Designing an antibody Fv against a LysR family transcriptional regulator from Microbacterium

Target sequence: MPITLSTLQTFVAVVEHGSVIGASRACGYSPAAVSRQMSSLSLSLGVTLFVPQGRSIRPSEKALLLAARARVLLQEAESFDAYARALPGRLDDEGR

Starting Fv, with each chain numbered sequentially: VH: QVQLQQSGAELVKPGASVKLSCKASGYTSKVYYINWVRQRPEQGLEWIGWILTGDGLTQYNEKFKGKATLTTDTSSSTAYMQLSRLTSEDSAVYFCARGLPLIIMIYWGQGTLVTVSA VL: DIVMTQSPATLSVTPGDRVSLSCRASQSVSDKLHWYQQKSHESPRLLIKYADQLESGIPSRFSGSGSGSDFTLSINSVEPEDVGVYYCQNNRLAGITFGAGTKLELK

Here is the predicted structure of the unmutated complex.
């Protein structure tokens, strides 16, 4: 299954906030949706991303490495979007 | 408890290079961000860059590309910043700072004063 | 790059005053805005993370609000020990930007 930018955004939010609930508020997805995205991402990558820490979660060391890369990818995606929006004579919905 | 111990003050001549160190202690994770921040006299904070321990990924403020080079030695839990071709404009206190989960700076070193003087 | 603009540059206050410090970003940083305090001759200290989350050990008289590009740090009753410089910082992109700071001083 392909990794989406939306999933990477959610992943970074979970790492930053240290909780599904915190990421849910930051991203605007329900906690259940965030949890499903993290389970799907973990399965897709073959990596355990989060481990229990008392009543909370913490990112694994591999998740920290991946999150740093995810932030770089997200920055490049924003740069792409900014470049596209700055092109003269933007195309309409019909590709003209 | 997490501590960041920085190397001592440096007095150097223009054109020289200096290598500052920041030793982390007090926790078991080997993967974290070390940020470097400059504060010139009577000035605000300027972010220089960060390095991710573990694999050495870096991000630099464009202003400091070519000026600063960040490295780590994971065996000693030490991050380094080399500042090259120093000028009087580089005279400042240099902080290292660490935070989990990513780049929020929770723990700060004590700062290293670098004085560039002819 | 995202430019962070803090105002006012200097704020002179009397103990007990309620004060607000402004931080504006040149583009949205969503909630990725953090506040630091630096007292004279000290390293900076994190006060507030993610716009409104008070860091452990920080007095409850400090609070933060805002989202997107317009943020406020509030002190509901200034104490003499609050003298120092306050910086906002964003980390929305892979890099980091600080504002120029607001100096809080007593009259």
């Amino acid at each position: 299954m392909p990794i989406t930018l939306s999933t990477l955004q959610t992943f970074v939010a979970v790492v930053e906030h240290g909780s599904v609930i915190g990421a849910s508020r930051a991203c605007g997805y329900s906690p259940a949706a965030v949890s499903r995205q993290m389970s799907s991402l973990s399965l897709s990558l073959g990596v355990t991303l989060f481990v229990p820490q008392g009543r909370s979660i913490r990112p694994s060391e591999k998740a920290l490495l991946l999150a740093a890369r995810a932030r770089v990818l997200l920055q490049e995606a924003e740069s792409f979007d900014a470049y596209a929006r700055a092109l003269p004579g933007r195309l309409d919905d019909e590709g003209r | 408890q997490v501590q960041l111990q920085q190397s001592g003050a440096e007095l150097v001549k223009p054109g020289a290079s200096v290598k500052l160190s920041c030793k982390a202690s007090g926790y078991t994770s080997k993967v974290y961000y070390i940020n470097w921040v400059r504060q010139r006299p009577e000035q605000g904070l300027e972010w220089i860059g960060w390095i991710l321990t573990g694999d050495g990924l870096t991000q630099y403020n464009e202003k400091f590309k070519g000026k600063a080079t960040l490295t780590t030695d994971t065996s000693s839990s030490t991050a380094y910043m080399q500042l090259s071709r120093l000028t009087s404009e580089d005279s400042a206190v240099y902080f290292c700072a660490r935070g989990l989960p990513l780049i929020i700076m929770i723990y700060w070193g004590q700062g290293t004063l670098v004085t560039v003087s002819a | 790059d995202i430019v962070m603009t803090q105002s006012p540059a200097t704020l002179s206050v009397t103990p007990g005053d309620r004060v607000s410090l402004s931080c504006r970003a040149s583009q949205s940083v969503s909630d990725k805005l953090h506040w630091y305090q630096q007292k004279s001759h000290e390293s900076p200290r994190l006060l507030i993370k993610y716009a409104d989350q008070l860091e452990s050990g920080i007095p409850s008289r400090f609070s933060g609000s805002g989202s997107g590009s317009d943020f406020t740090l509030s002190i509901n009753s200034v104490e003499p020990e609050d003298v120092g410089v306050y910086y906002c910082q964003n980390n929305r992109l892979a890099g980091i930007t600080f504002g120029a700071g607001t100096k809080l001083e007593l009259k």

All structures and effects on binding described here are computed predictions, and none has been measured.

Step 1. With the starting Fv as the template, what is the effect of VH V31→N / VH P101→Y / VL A94→D?

Prediction: Binding is predicted to diminish sharply, and the variant cannot be placed reliably on the target. In the template, VH V31 rests against target E61, L64 and L65, VH P101 lies on target V15 and E16, and VL A94 makes a backbone hydrogen bond to target Q75. Polarity beside the leucines, bulk in CDR-H3 or the new charge could each be responsible. The template is kept.

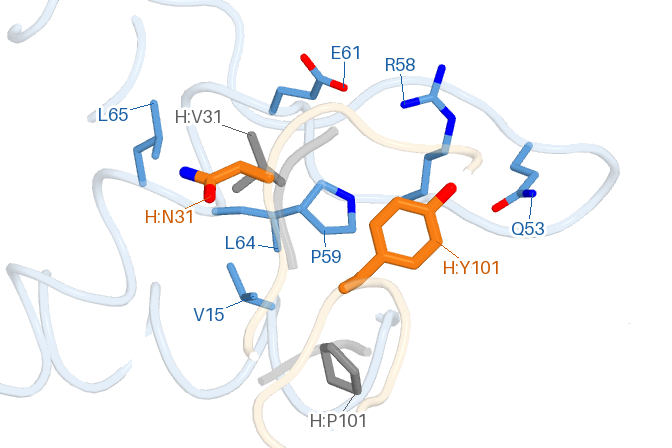
VH P101→Y and V31→N are overlaid on the template's pose near target V15, P59, E61, L64 and L65, with old side chains gray, new ones orange and target residues blue. Only one of the repeated predictions is pictured each time, with dashes for its possible hydrogen bonds; some don't hold up in repeat predictions, and the text doesn't count them.

Step 2. How does VH S29→K / VL K32→R / VL N91→Q compare?

Prediction: Predicted affinity is about the same, so the template stays. VL R32 preserves the salt bridge to target E16, and VL Q91 trades a backbone hydrogen bond to target R71 for a hydrogen bond to E16. VH K29 brings positive charge near target R58, while VH P101 loses its packing. Gains and losses may cancel.

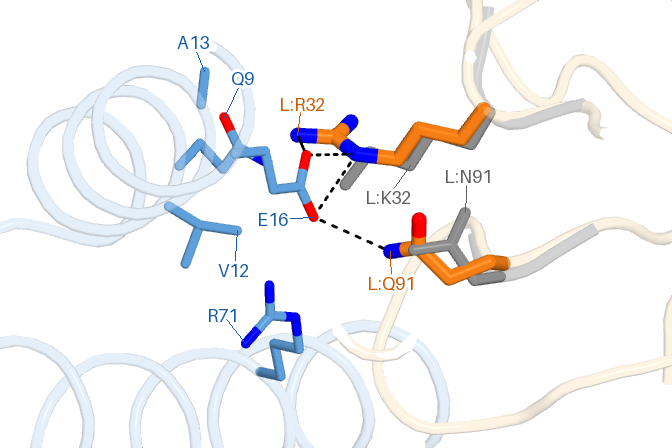
VL K32→R and N91→Q are shown with target E16 and R71.

Step 3. What happens with VL N91→D / R92→F / A94→V, all in CDR-L3?

Prediction: Expected affinity hardly moves, and the mutations are not kept. VL D91 adds a salt bridge to target R71, but VL F92 replaces the salt bridge to target E78 with packing, and VL V94 loses the backbone hydrogen bond to target Q75.

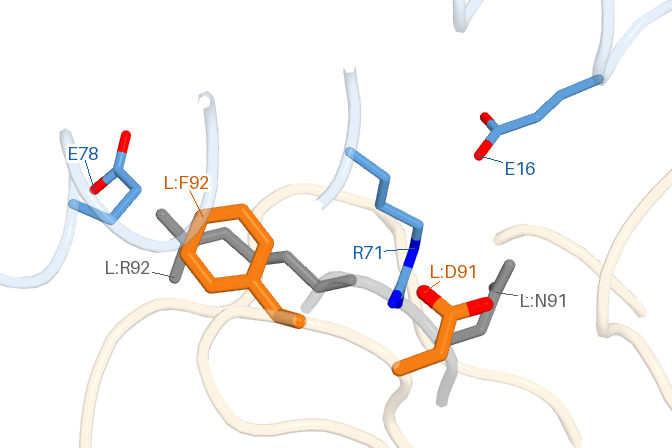
VL N91→D and R92→F are shown with target E16, R71 and E78.

Step 4. What does VH P101→K do in CDR-H3?

Prediction: It performs on a par with the template in silico and is set aside. The lysine keeps the proline's contact with target V15, exchanges E16 for P59, and makes a backbone hydrogen bond to target R71. Meanwhile VH L102 leaves V15 and VL N91 loses its bond to R71. Proline is apparently not essential here.

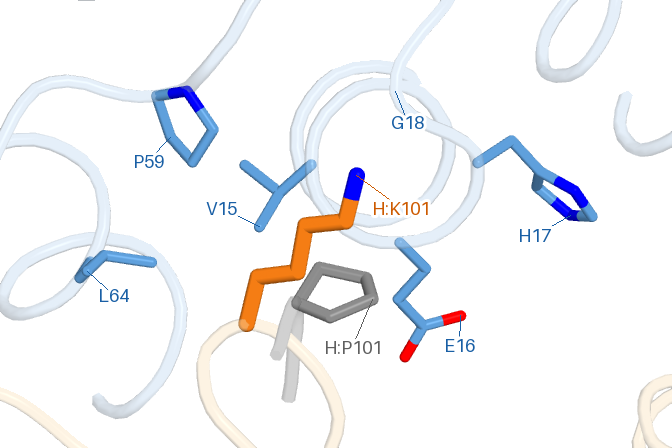
VH P101→K is shown with target V15, E16 and P59.

Step 5. How does the Fv fare with VH V31→D / VH Y33→H / VL D31→R?

Prediction: Predicted binding is far weaker, with no trustworthy pose, and the template stands. VH V31 and Y33 originally cover target L64, L65 and A68, whereas VL D31 only grazes target H17 and A26. As in step 1, VH position 31 turns polar, which suggests that the leucines need a nonpolar partner, though neither step isolates this mutation.

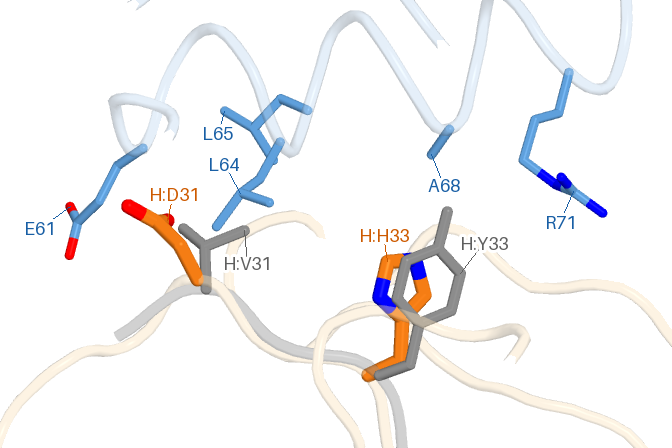
VH V31→D and Y33→H are overlaid on the template's pose near target E61, L64, L65 and A68.

Step 6. What follows from VL R92→L alone?

Prediction: The mutation is expected to enhance affinity, and this variant becomes the template. The arginine's salt bridge to target E78 disappears, and the leucine only brushes target R71. VH L102 gains packing on target A67, but VL K32 loses its salt bridge to target E16 and VL N91 its bond to R71. These contacts do not readily explain the gain, though they suggest that the E78 salt bridge is dispensable.

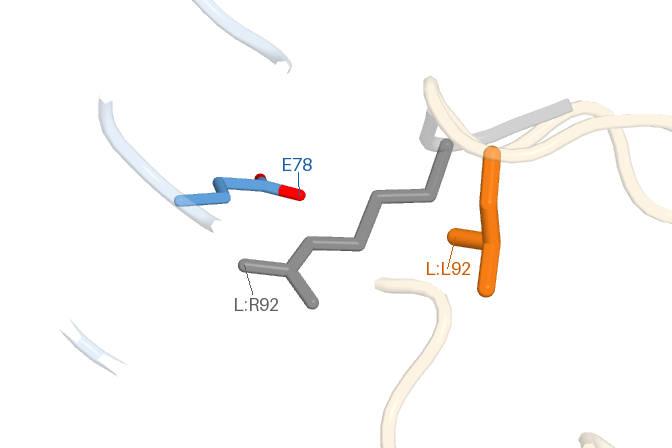
VL R92→L is shown with target E78.

Step 7. What is the result of VH L100→Y / VH L102→S / VL N91→D?

Prediction: Predicted affinity is higher, and all three are carried forward. VH L100 has no stable contact, whereas the longer tyrosine reaches target L64. The small VH S102 stays against target E16 but gives up V15 and A67. VL D91 turns a glancing contact with target R71 into a backbone hydrogen bond. VH Y33 and L52 also settle onto target A68, and VH I103 onto R71. Better coverage of this helical face may explain the gain, but no single mutation can be credited.

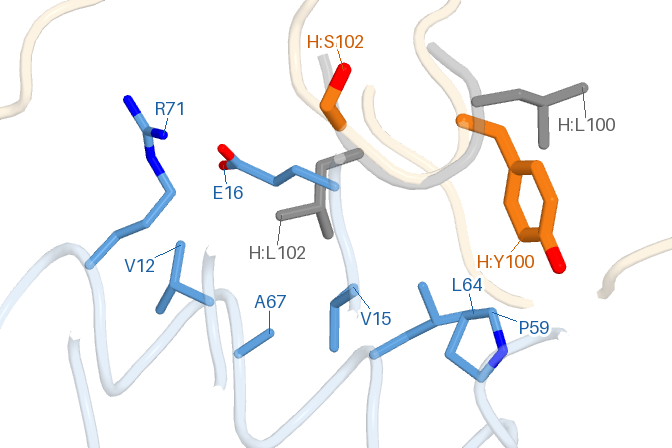
VH L102→S and L100→Y are shown with target V15, E16, L64 and A67.

Step 8. How does VH K30→T / VH I103→P / VL G95→P affect binding?

Prediction: The set is predicted to boost binding and gives the new template. VH T30 hydrogen bonds to target E61, as the lysine did through its backbone. VH P103 takes over the packing on target R71, and VL P95, like the glycine, makes no lasting contact. VL D91 now forms a salt bridge with R71, while VL K32 loses both its unfavorable proximity to R71 and its pairing with target E16. VL Y50 gains a hydrogen bond to E16, and VH W50 meets target V72. Prolines restrict the backbone, so they may hold the CDR3 loops in a suitable shape.

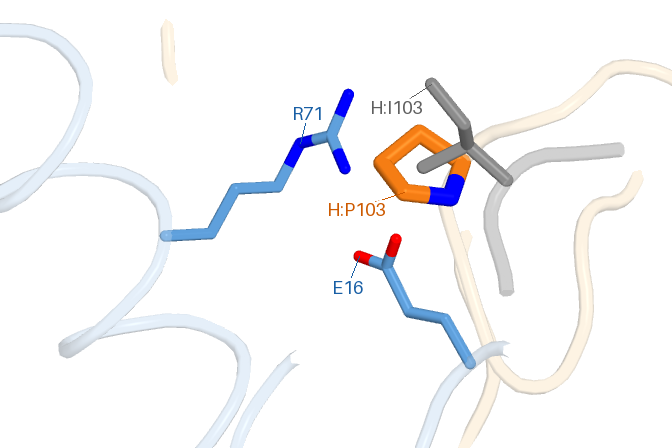
VH I103→P is shown with target E16 and R71.

Step 9. What does the reversion VH T30→K do?

Prediction: Predicted binding is essentially unchanged, and threonine stays. The lysine lies against target E61 without the hydrogen bond. This suggests that the previous gain owes more to one or both prolines than to VH T30.

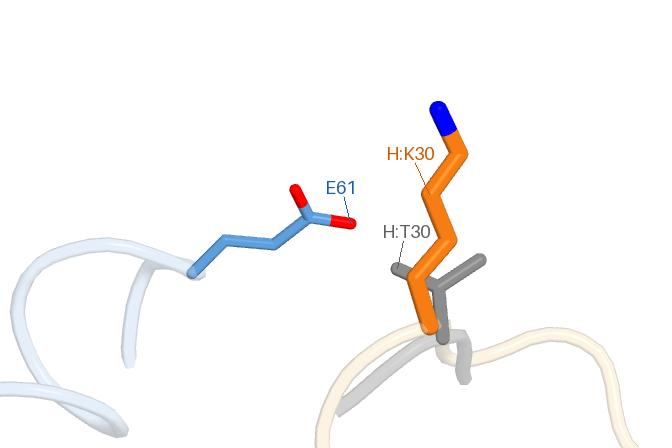
VH T30→K is shown with target E61.

Step 10. What about VH Y33→M in CDR-H1?

Prediction: The mutation is expected to reduce affinity and is dropped. The tyrosine packs against target A68, but methionine only skims A68 and R71, and VH P101 loses contact with target E16. A broad, rigid ring probably covers the small alanine better than a flexible chain does.

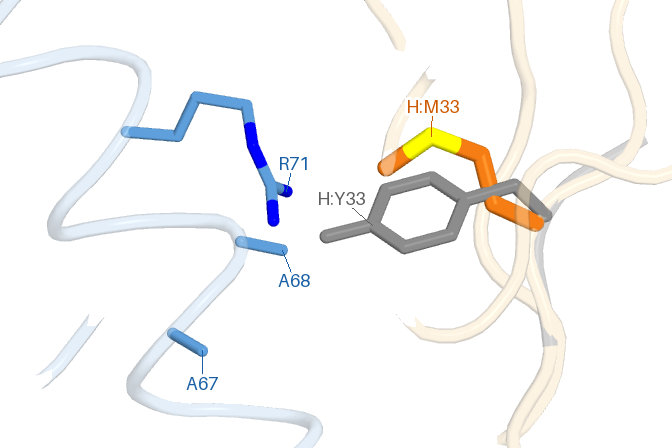
VH Y33→M is shown with target A67, A68 and R71.

Step 11. What is the effect of VL Y50→R in CDR-L2?

Prediction: Predicted affinity is comparable, and the tyrosine is retained. Arginine still packs on target H17 but loses the hydrogen bond to target E16, with no salt bridge in its place. That bond seems to contribute little.

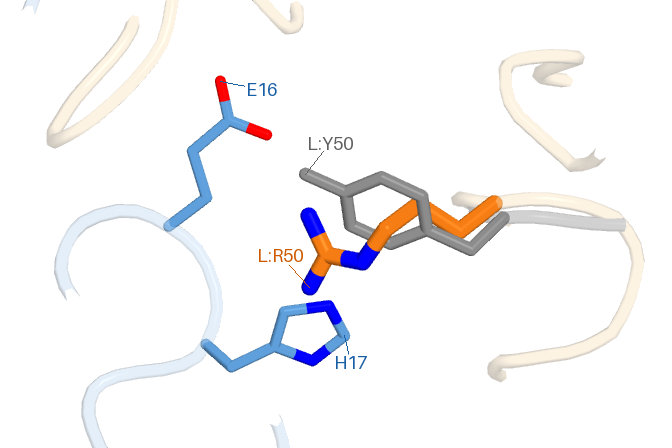
VL Y50→R is shown with target E16 and H17.

Step 12. How does VH W50→M / VH Q59→H / VL Y50→H perform?

Prediction: It underperforms the template in silico and is not adopted. VH M50 loses the tryptophan's packing on target V72, VH H59 loses the glutamine's hydrogen bond to target Q75, and VH Y33 and L52 come away from target A68. VL K32 returns to both target E16 and the like-charged R71. VL H50 keeps target H17 and drops the bond to E16, a loss tolerated in step 11, so the VH mutations are the likelier cause.

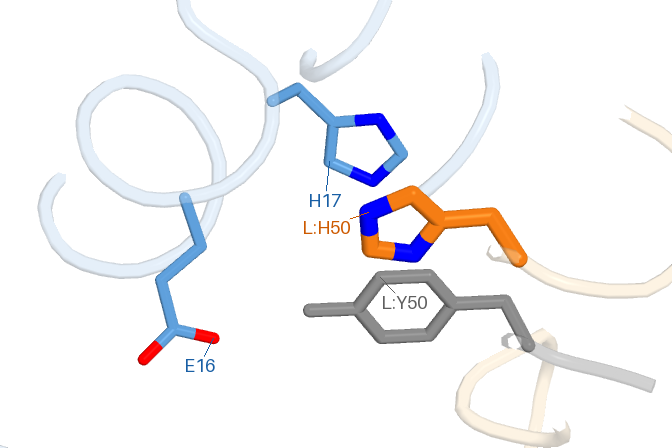
VL Y50→H is shown with target E16 and H17.

Step 13. What comes of VH L57→Q / VL Q27→I / VL Q53→S?

Prediction: Expected affinity stays level, and the template is unchanged. VH Q57 replaces packing on target A68 and R69 with hydrogen bonds to the backbone of target L65 and R69. These may offset the loss of VH L52 packing on A68 and of the VH D55 salt bridge to R69. Both VL positions are peripheral, at most grazing target A82 or H17.

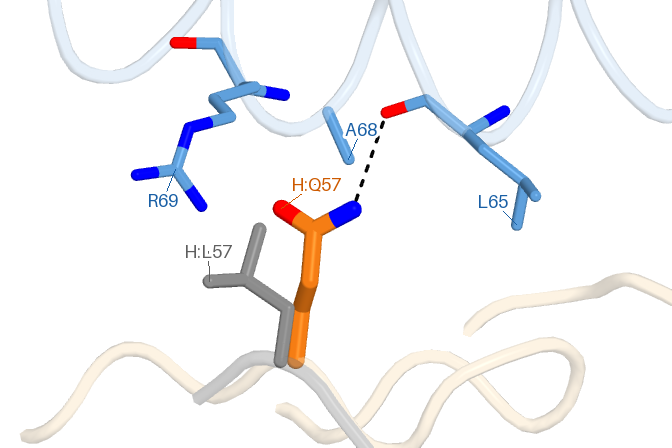
VH L57→Q is shown with target L65, A68 and R69.

Step 14. What does VL A94→V do on its own?

Prediction: It makes no clear difference in silico, so alanine remains. Either side chain only just reaches target Q75, and the neighboring VL L93 loses its packing there. The extra bulk appears to find nothing to fill.

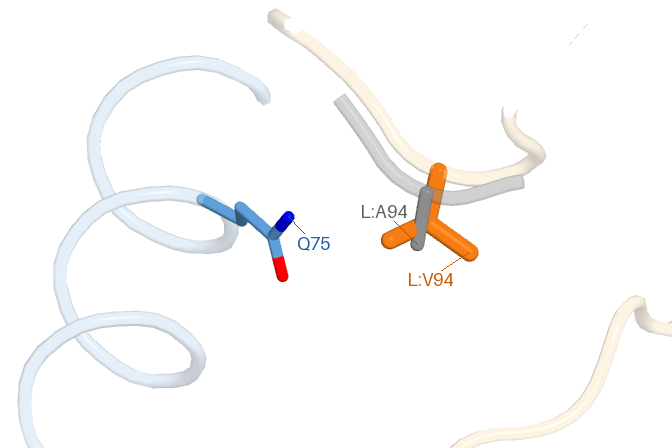
VL A94→V is shown with target Q75.

Step 15. What is the outcome of VH L52→G / VH G54→F / VL Y50→R?

Prediction: Predicted affinity is much lower, no dependable pose emerges, and the template is kept. VL Y50→R was neutral alone, which points toward the CDR-H2 mutations. VH L52→G removes a side chain covering target L65 and A68, while VH G54→F may distort the loop at a position with no stable target contact. Their effects cannot be separated.

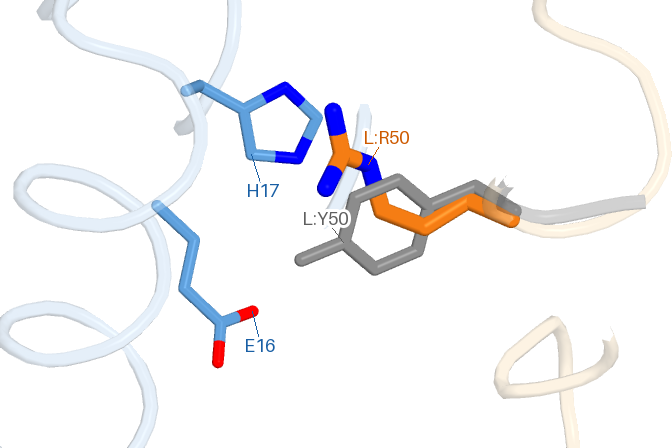
VL Y50→R is shown with target E16 and H17.

The best design is the template from step 8, carrying VH K30→T / L100→Y / L102→S / I103→P and VL N91→D / R92→L / G95→P. Its modelled interface is confident, and its predicted binding is far stronger than that of the starting Fv.

Final sequences: VH: QVQLQQSGAELVKPGASVKLSCKASGYTSTVYYINWVRQRPEQGLEWIGWILTGDGLTQYNEKFKGKATLTTDTSSSTAYMQLSRLTSEDSAVYFCARGYPSPIMIYWGQGTLVTVSA VL: DIVMTQSPATLSVTPGDRVSLSCRASQSVSDKLHWYQQKSHESPRLLIKYADQLESGIPSRFSGSGSGSDFTLSINSVEPEDVGVYYCQNDLLAPITFGAGTKLELK

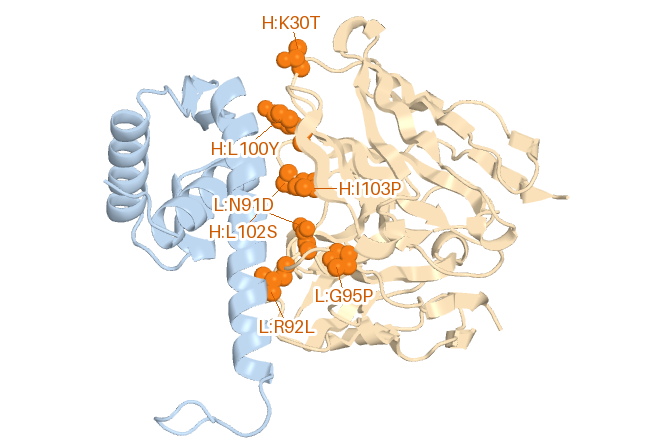
The final complex is shown with the target pale blue, the binder pale orange and side chains that differ from the start as orange spheres.

The predictions favor nonpolar and aromatic cover for target L64, L65, A68 and V72, supplied by VH V31, Y33, W50, L52 and Y100. The ring at VH 33 has the most direct support, since the other positions changed only in groups. Around this core, they favor an acid at VL 91 and a proline at VH 103 against target R71, together with VL P95, a hydrogen-bonding VH Q59 for target Q75, and leucine over arginine at VL 92 near target E78. VH P101 and S102 and VL Y50 cover target V15 to H17.

VH 30, 57 and 101 and VL 50 and 94 each accept an alternative with little predicted effect, and extra salt bridges do not reliably help. The changes to avoid are methionine at VH 33 and, less certainly, polar residues at VH 31, smaller side chains at VH 50 or 52, and bulk at VH 54.